User: The target is [Ribosomal protein bS18]-alanine N-acetyltransferase from Cyanobacteriota.

Target sequence: MVLEAVKVKNLTEKELDQVLELDSLCFGGLWSLDGYKREIASPNSCLLILTINIKESEKVIGLGCFWSILEEAHLTILAIHPDFQGKSLGKLLLTKLLEKAEKKGLERATLEVGENNKKALNLYKQFGFVEAGRRKKYYKKTDEDALILWKKFI

Starting minibinder: EKKYTLEEVREKLKKTIEEIKKSKNPEEAIQLFKDFLREYGMMKGYEEPVELTDKEQYDIYRELLSEFKKRVGEFVDFVKV

In silico complex, binder last:
């Protein structure tokens, strides 16, 4: 089973070539190499990767990030390699991100998501995120609103 | 140890917002945003060198966050699942 073979790890510098490739595939280049190095070194960033082994090689298939600001986890990245999407790997990665945020003593998590991204919305609702705001016409390419979601840890 | 006053933080906030608006790429805006938060103790794990109430800190953070998101939200879709 794919999920049984998947490992969740902290991102380190040795995975950066693959993370840059994943960033390019998913976002067209969100952060530079130096940007990722700064995030790895930052005590206020949590960067997790999903990996699988393919013929004795470790492949990065997911990347997740949150920033800790005051008592909040601000989820900034949740990305699954295109060839591995639709297999509940986003759920696994989000689970581990939220566990890390809660263990750090953060009180709540927040994120933005496009109003028409139904897969992401369904995922976040399963984790107890609720809509608390909206940014009208936030994505200029599509004129799509962004929904602002929150989850309290307790 | 020096503690920043509310007025000092607001002056730097104003300048930082202007720099974010002029940033050339998402990474530059991210650096400006995080440098402000670190300098004024709004990222966990750093000293808090300010004479602000919790409400004042939060209001300043939310104002900076709003302007930051206006600048960088257009560059990225953060979720691909």
């Amino acid at each position: 089973m794919v999920l049984e073979a998947v490992k969740v790890k902290n991102l380190t510098e040795k995975e950066l070539d693959q993370v840059l490739e994943l960033d390019s595939l998913c976002f067209g280049g969100l952060w530079s190499l130096d940007g990722y190095k700064r995030e790895i070194a930052s005590p206020n960033s949590c960067l997790l990767i999903l990996t699988i082994n393919i013929k004795e090689s470790e492949k990065v298939i997911g990347l997740g990030c949150f920033w800790s600001i005051l008592e909040e986890a601000h989820l900034t990245i949740l990305a699954i390699h295109p060839d591995f999407q639709g297999k509940s790997l986003g759920k696994l990665l989000l689970t581990k991100l939220l566990e890390k945020a809660e263990k750090k003593g953060l009180e709540r998590a927040t994120l933005e998501v496009g109003e028409n991204n139904k897969k992401a919305l369904n995922l976040y609702k399963q984790f107890g995120f609720v809509e608390a705001g909206r940014r009208k016409k936030y994505y200029k390419k599509t004129d799509e609103d962004a929904l602002i979601l929150w989850k309290k840890f307790i | 140890e020096k503690k920043y006053t509310l007025e000092e933080v607001r002056e730097k906030l104003k300048k930082t917002i202007e720099e974010i608006k002029k940033s050339k790429n998402p990474e530059e805006a991210i650096q400006l945003f995080k440098d402000f938060l670190r300098e004024y103790g709004m990222m966990k794990g750093y000293e808090e060198p300010v004479e602000l109430t919790d409400k004042e800190q939060y209001d300043i953070y939310r104002e900076l966050l709003s302007e930051f998101k206006k600048r960088v939200g257009e560059f990225v879709d953060f979720v691909k699942v």

Advisor: All structures and binding outcomes here are computed predictions, untested by experiment.

User: Does changing binder Ile30 to Glu, Phe33 to Arg, Tyr46 to Trp and Val81 to Tyr weaken its hold?

Advisor: Yes, the predicted hold is greatly reduced, so the starting design remains the incumbent. Binder Ile30 and Phe33 normally rest against target Trp67, with target Trp31 and Ile69 alongside. Charges probably suit that hydrophobic surface poorly, but the variant cannot be placed reliably, and no substitution can be blamed alone.

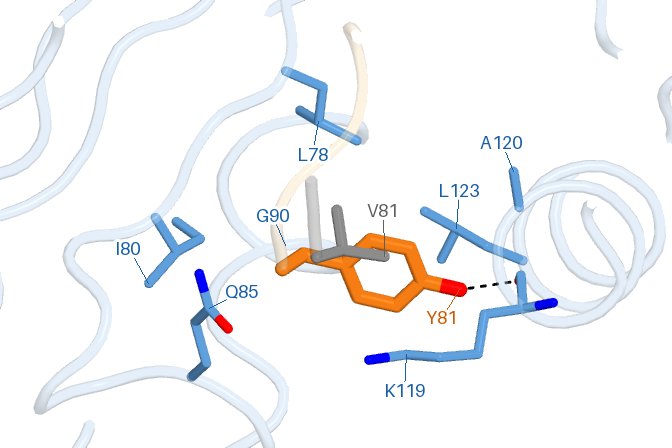
Binder Val81 to Tyr near target Leu78 and Lys119, with the old side chain gray, the new one orange and target residues blue. Only one of the repeated predictions is pictured each time, with dashes for its possible hydrogen bonds; the text follows the consensus of the predictions, so the two can differ.

User: If I drop Phe33 to Trp with Gly41 to Ala, do I miss a better binder?

Advisor: No, drop it; predicted binding declines sharply. No convincing bound arrangement emerges. Tryptophan may be too bulky against target Trp67 and Ile69, or the binder loop near target Leu70 may need glycine's flexibility.

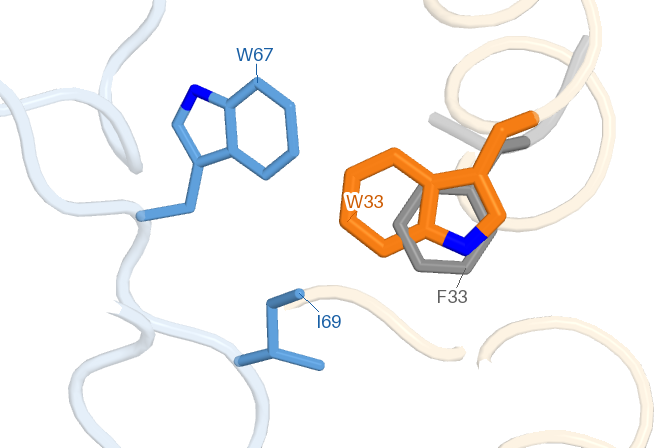
Binder Phe33 to Trp beside target Trp67 and Ile69.

User: What's the binding outcome of Phe33 to Leu with Met42 to Gln?

Advisor: A large predicted reduction, so the incumbent stays. Binder Leu33 loses steady contact with target Trp67 and Ile69, while Gln42 gives up packing and a backbone hydrogen bond with target Leu70. Binder Lys34 and Leu37 also lose packing, suggesting that the whole patch loosens.

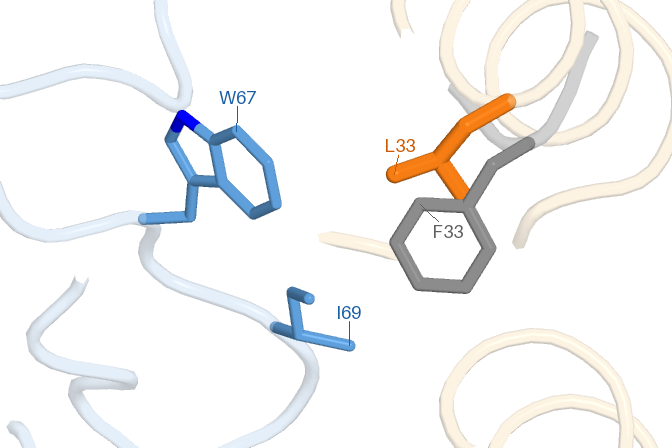
Binder Phe33 to Leu beside target Trp67 and Ile69.

User: Does Glu27 to Leu with Glu74 to Val leave binding intact?

Advisor: No, it badly impairs predicted binding and is discarded. Glu27, in the binder's second helix, hydrogen-bonds to target Ser32 and forms a salt bridge with target Arg38; leucine merely touches target Gly35. Those polar losses plausibly outweigh the gains, which include a backbone bond from binder Val74 to target Lys140.

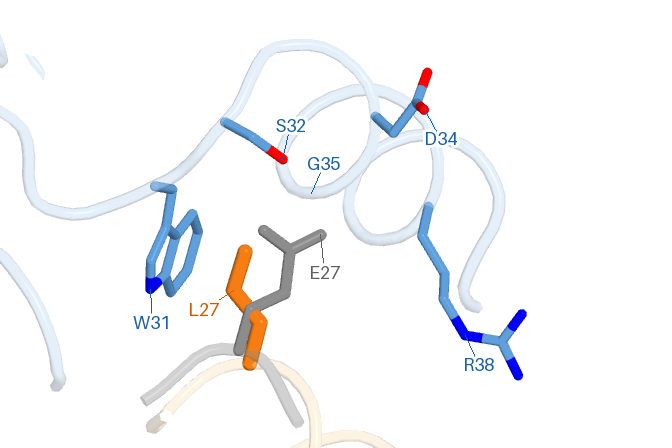
Binder Glu27 to Leu near target Ser32, Gly35 and Arg38.

User: Judge the variant with Lys44 to His and Lys69 to Gly: does binding drop?

Advisor: No, predicted binding climbs, and this becomes the incumbent. Binder loop residue His44 keeps the backbone bond to target Asn44, adds hydrogen bonds to the backbones of target Ser68 and Leu70, and nestles against target Ser68 and Leu106. In the third helix, Gly69 surrenders a salt bridge with target Glu112. Better loop anchoring may explain the gain, though the substitutions are not separated.

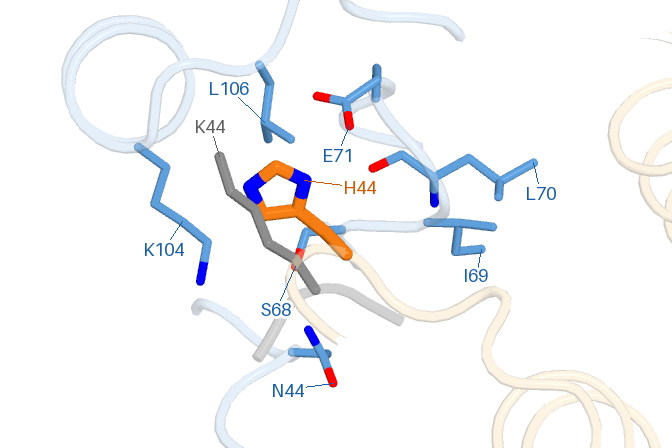
Binder Lys44 to His among target Asn44, Ser68, Leu70 and Leu106.

User: If Glu48 to Gln with Lys80 to Tyr were made, would the binder lose grip?

Advisor: Yes, its modelled grip would loosen greatly, so neither is kept. In the binder's tail, Lys80 pairs its backbone with target Leu78 and Ile80. Tyrosine lies against target Tyr124 instead, and those bonds vanish, as does the one from binder Phe78, suggesting a displaced tail. Position 48 only grazes the target either way.

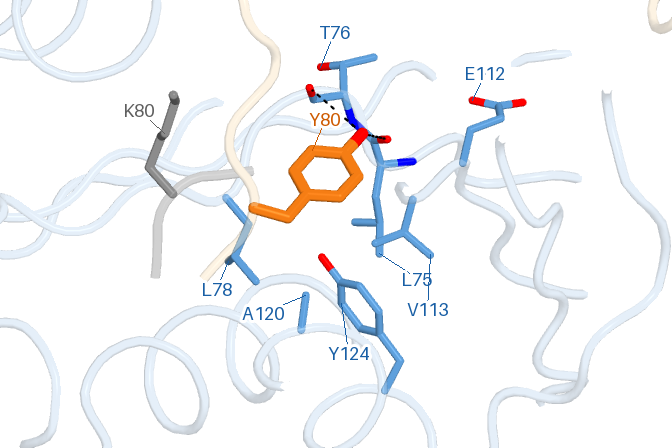
Binder Lys80 to Tyr near target Leu78 and Tyr124.

User: Do Glu27 to Ser, Met42 to Leu, His44 to Ile and Val79 to Phe together reduce the hold?

Advisor: Yes, the predicted hold is much weaker, and the incumbent stands. Removing the polar side chains of binder Glu27 and His44 could contribute, but with no trustworthy placement, the contacts cannot settle the cause.

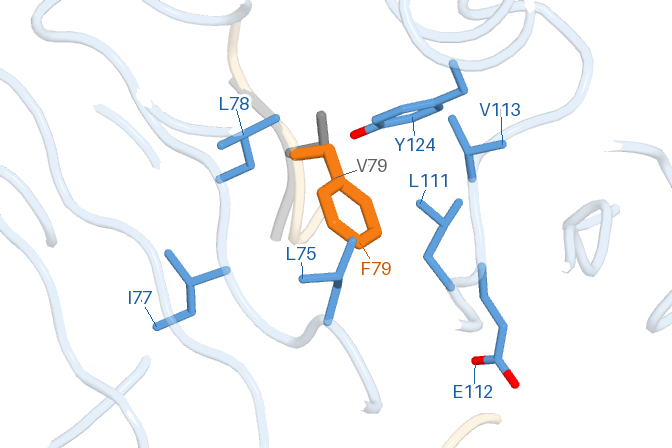
Binder Val79 to Phe near target Val113 and Tyr124.

User: I'm tempted to drop Asp77 to Val. Would I miss a better binder?

Advisor: No, drop it; computed binding declines steeply. Asp77 in the binder's tail only brushes target Phe27 and Asn117, whereas valine reaches target Tyr139. Farther away, binder Gln57 and Tyr58 lose contacts with target Leu70 and Glu71, respectively. The local contacts do not explain so large a loss.

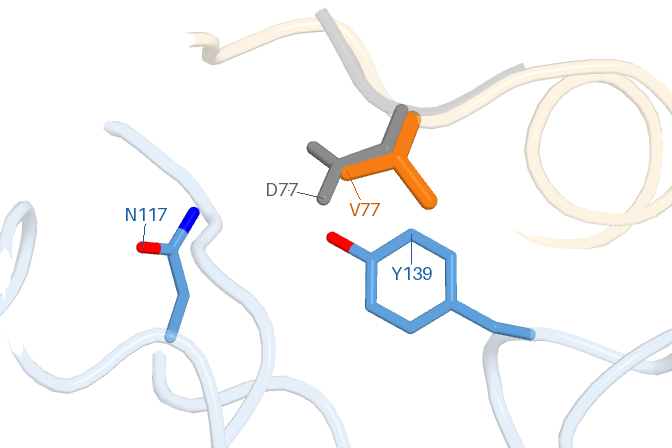
Binder Asp77 to Val near target Asn117 and Tyr139.

User: What's the binding outcome of binder Phe78 to Leu?

Advisor: A predicted improvement, which is carried forward. Leucine keeps the backbone pairing with the target's own Leu78 and the packing against target Leu30, Thr76 and Ile77, and adds target Phe27. Its smaller, branched shape seems to fit this largely hydrophobic pocket better than a ring.

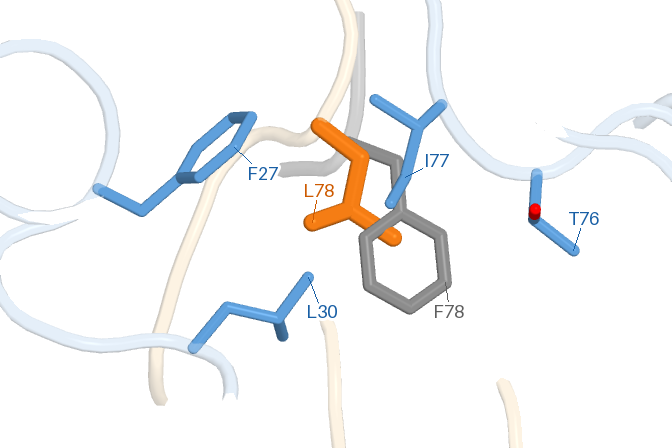
Binder Phe78 to Leu among target Phe27, Leu30, Thr76 and Ile77.

User: Does binder Leu78 to Ala leave binding intact?

Advisor: No, predicted binding suffers heavily, so leucine stays. Alanine retains the backbone bond and touches target Phe27, but no longer reaches target Leu30, Thr76 or Ile77. It probably leaves the pocket underfilled.

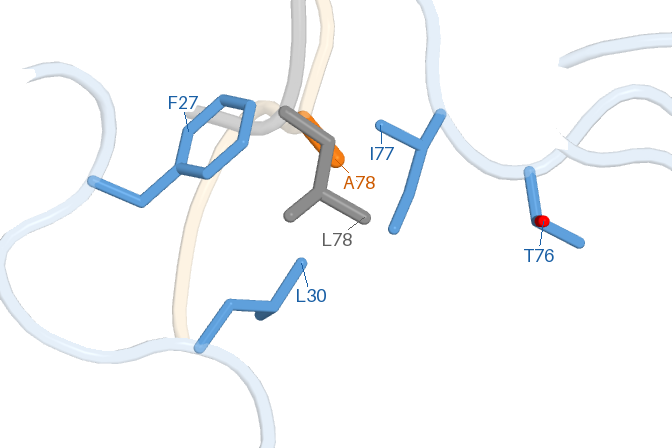
Binder Leu78 to Ala among target Phe27, Leu30, Thr76 and Ile77.

User: Judge binder Lys34 to Arg, Tyr58 to Trp, Arg62 to Tyr and Leu78 to Asn together: does binding drop?

Advisor: Yes, predicted binding drops far below the incumbent's. Binder Asn78 trades its packing for a hydrogen bond to the backbone of target Thr76, probably a poor exchange in a greasy pocket. Binder Arg34 keeps the salt bridge with target Glu39, Trp58 loses a bond to target Glu71, and Tyr62 hydrogen-bonds to target Glu72. Their separate effects are unresolved.

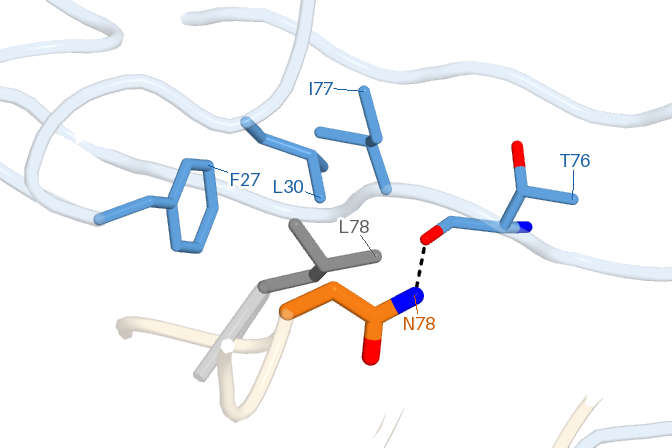
Binder Leu78 to Asn among target Phe27, Leu30, Thr76 and Ile77.

User: Would a variant with Met42 to Leu and Val79 to Ile lose grip?

Advisor: No, its expected grip stays about the same, and the incumbent is retained. Binder Leu42 reproduces methionine's packing and backbone bond with target Leu70. Binder Ile79 gains contact with target Val113 and Tyr124, without evident benefit.

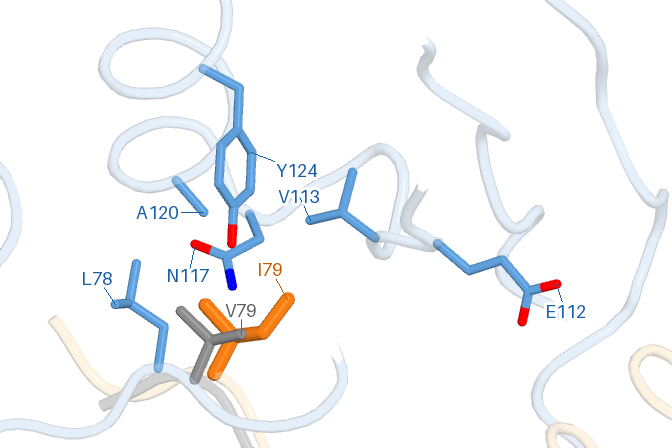
Binder Val79 to Ile near target Val113 and Tyr124.

User: Do binder Tyr58 to Gly, Phe68 to Val, Leu78 to Phe and Val81 to Ile reduce the hold?

Advisor: Yes, the modelled hold is greatly reduced, and none is kept. Binder Gly58 has no ring to lay against target Leu70 and Glu72, Val68 loses target Trp67, and Phe78 only skims its pocket. Binder Ile81 gains packing with target Ala120 and Leu123, apparently too little to compensate.

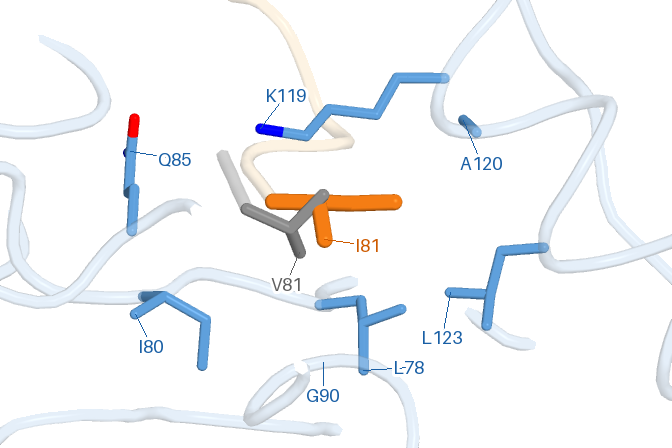
Binder Val81 to Ile near target Leu78, Ala120 and Leu123.

User: Would leaving out Glu74 to Asp mean missing a better binder?

Advisor: No, it is predicted to bind about the same, so glutamate stays. The shorter aspartate exchanges packing and a salt bridge with target Lys140 for a backbone hydrogen bond to target Lys141, suggesting that this bridge is dispensable.

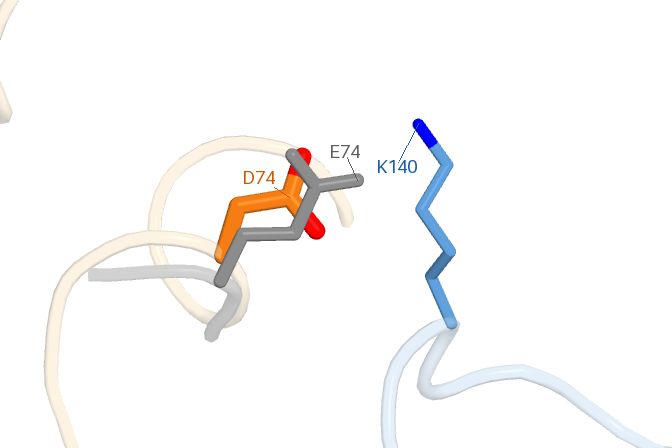
Binder Glu74 to Asp beside target Lys140.

User: What's the binding outcome of Gly69 to Glu?

Advisor: A predicted reduction, so glycine remains. Binder Gly69 hardly meets target Tyr138, while glutamate hydrogen-bonds to target His74 and presses against target Glu112. Bringing two acidic side chains together may cost more than the new bond provides.

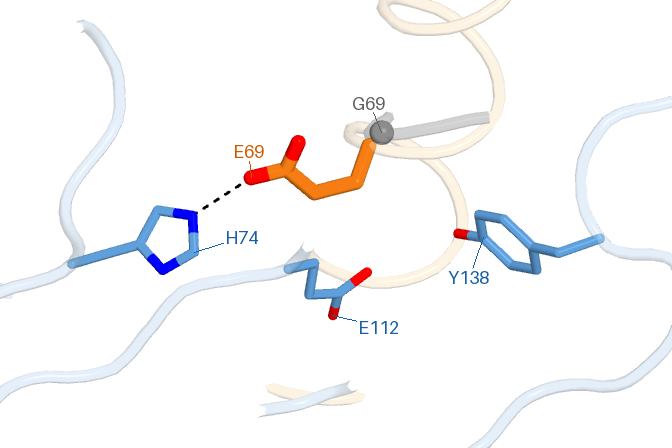
Binder Gly69 to Glu near target His74, Glu112 and Tyr138.

User: Do Gln31 to Asn, Met42 to Leu, Gln57 to Lys and Ser66 to Ala leave binding intact?

Advisor: Yes, and predicted binding improves, so all four join the incumbent. Binder Lys57 settles against target Leu70, which glutamine only grazes. Binder Asn31 preserves a hydrogen bond to target Arg38, and Leu42 preserves the contacts with target Leu70. Binder Ala66 loses a hydrogen bond to target Arg135 but still rests against it. The added packing may help, though no substitution earns the credit alone.

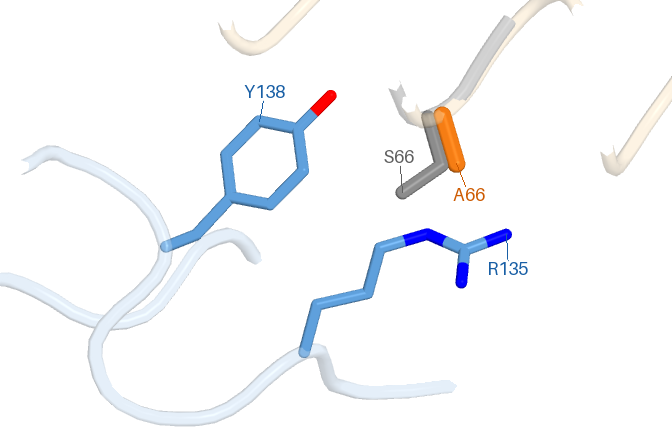
Binder Ser66 to Ala beside target Arg135 and Tyr138.

User: Judge Met43 to Leu with Arg62 to Tyr: does binding drop?

Advisor: No, computed binding climbs, and both are carried forward. Binder Arg62 forms a salt bridge with target Glu72 but sits near the positive target Arg108. Tyrosine hydrogen-bonds to and lies against that glutamate, plausibly relieving repulsion. Binder Leu43 touches target Asn44 as methionine does, and may also contribute.

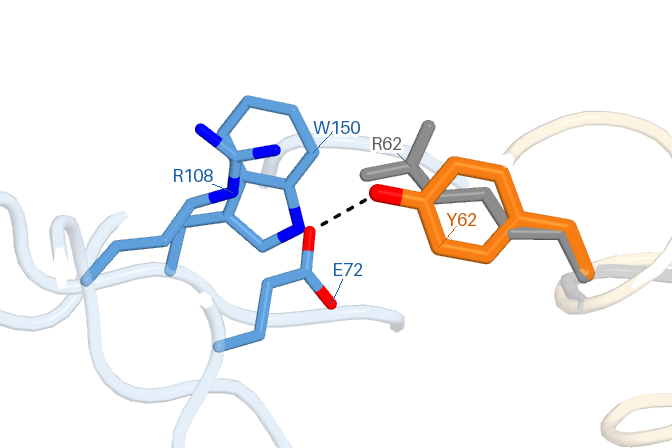
Binder Arg62 to Tyr near target Glu72, Arg108 and Trp150.

User: If His44 to Val were made, would the binder lose grip?

Advisor: Yes, its predicted grip would loosen, so histidine stays. Valine keeps the contacts with target Ser68 but loses the hydrogen bonds to target Asn44 and Leu70 and the packing with target Leu106. The site appears to favor histidine's combination of reach and hydrogen bonding.

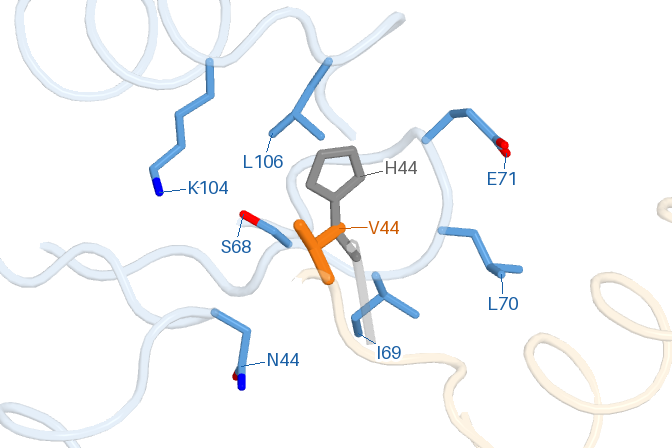
Binder His44 to Val among target Asn44, Ser68, Leu70 and Leu106.

User: Which design is best overall?

Advisor: The incumbent, which is predicted to bind far better than the start. It carries Gln31 to Asn, Met42 to Leu, Met43 to Leu, Lys44 to His, Gln57 to Lys, Arg62 to Tyr, Ser66 to Ala, Lys69 to Gly and Phe78 to Leu.

Final sequence: EKKYTLEEVREKLKKTIEEIKKSKNPEEAINLFKDFLREYGLLHGYEEPVELTDKEKYDIYYELLAEFGKRVGEFVDLVKV

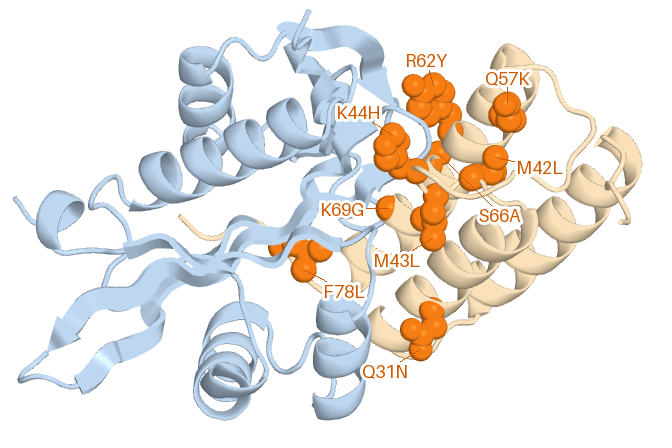
The final complex, with the target pale blue, the binder pale orange and side chains that differ from the start as orange spheres.

User: What does this target want from a binder?

Advisor: In the binder's second helix, the predictions favor hydrophobic Ile30 and Phe33 against target Trp67, flanked by Glu27 and Lys34 pairing with the opposite charges of target Arg38 and Glu39. In the following loop, they favor leucine or methionine at 42 and histidine at 44, bonded to the target backbone at Leu70 and Ser68.

In the third helix, they favor aromatics at 58 and 62 near target Glu72 and at 68 against target Trp67, with glycine preferred over glutamate at 69. In the tail, they favor leucine filling the pocket at 78, aspartate over valine at 77, and Lys80 with its backbone paired to the target. The evidence is most direct at binder positions 44, 69, 77 and 78; the other preferences rest on combined substitutions.

The predictions argue against charging or shrinking the hydrophobic contacts around target Trp67, stripping binder Glu27 of its polar bonds, placing like charges near target Arg108 or Glu112, and putting a tiny or polar side chain at binder position 78.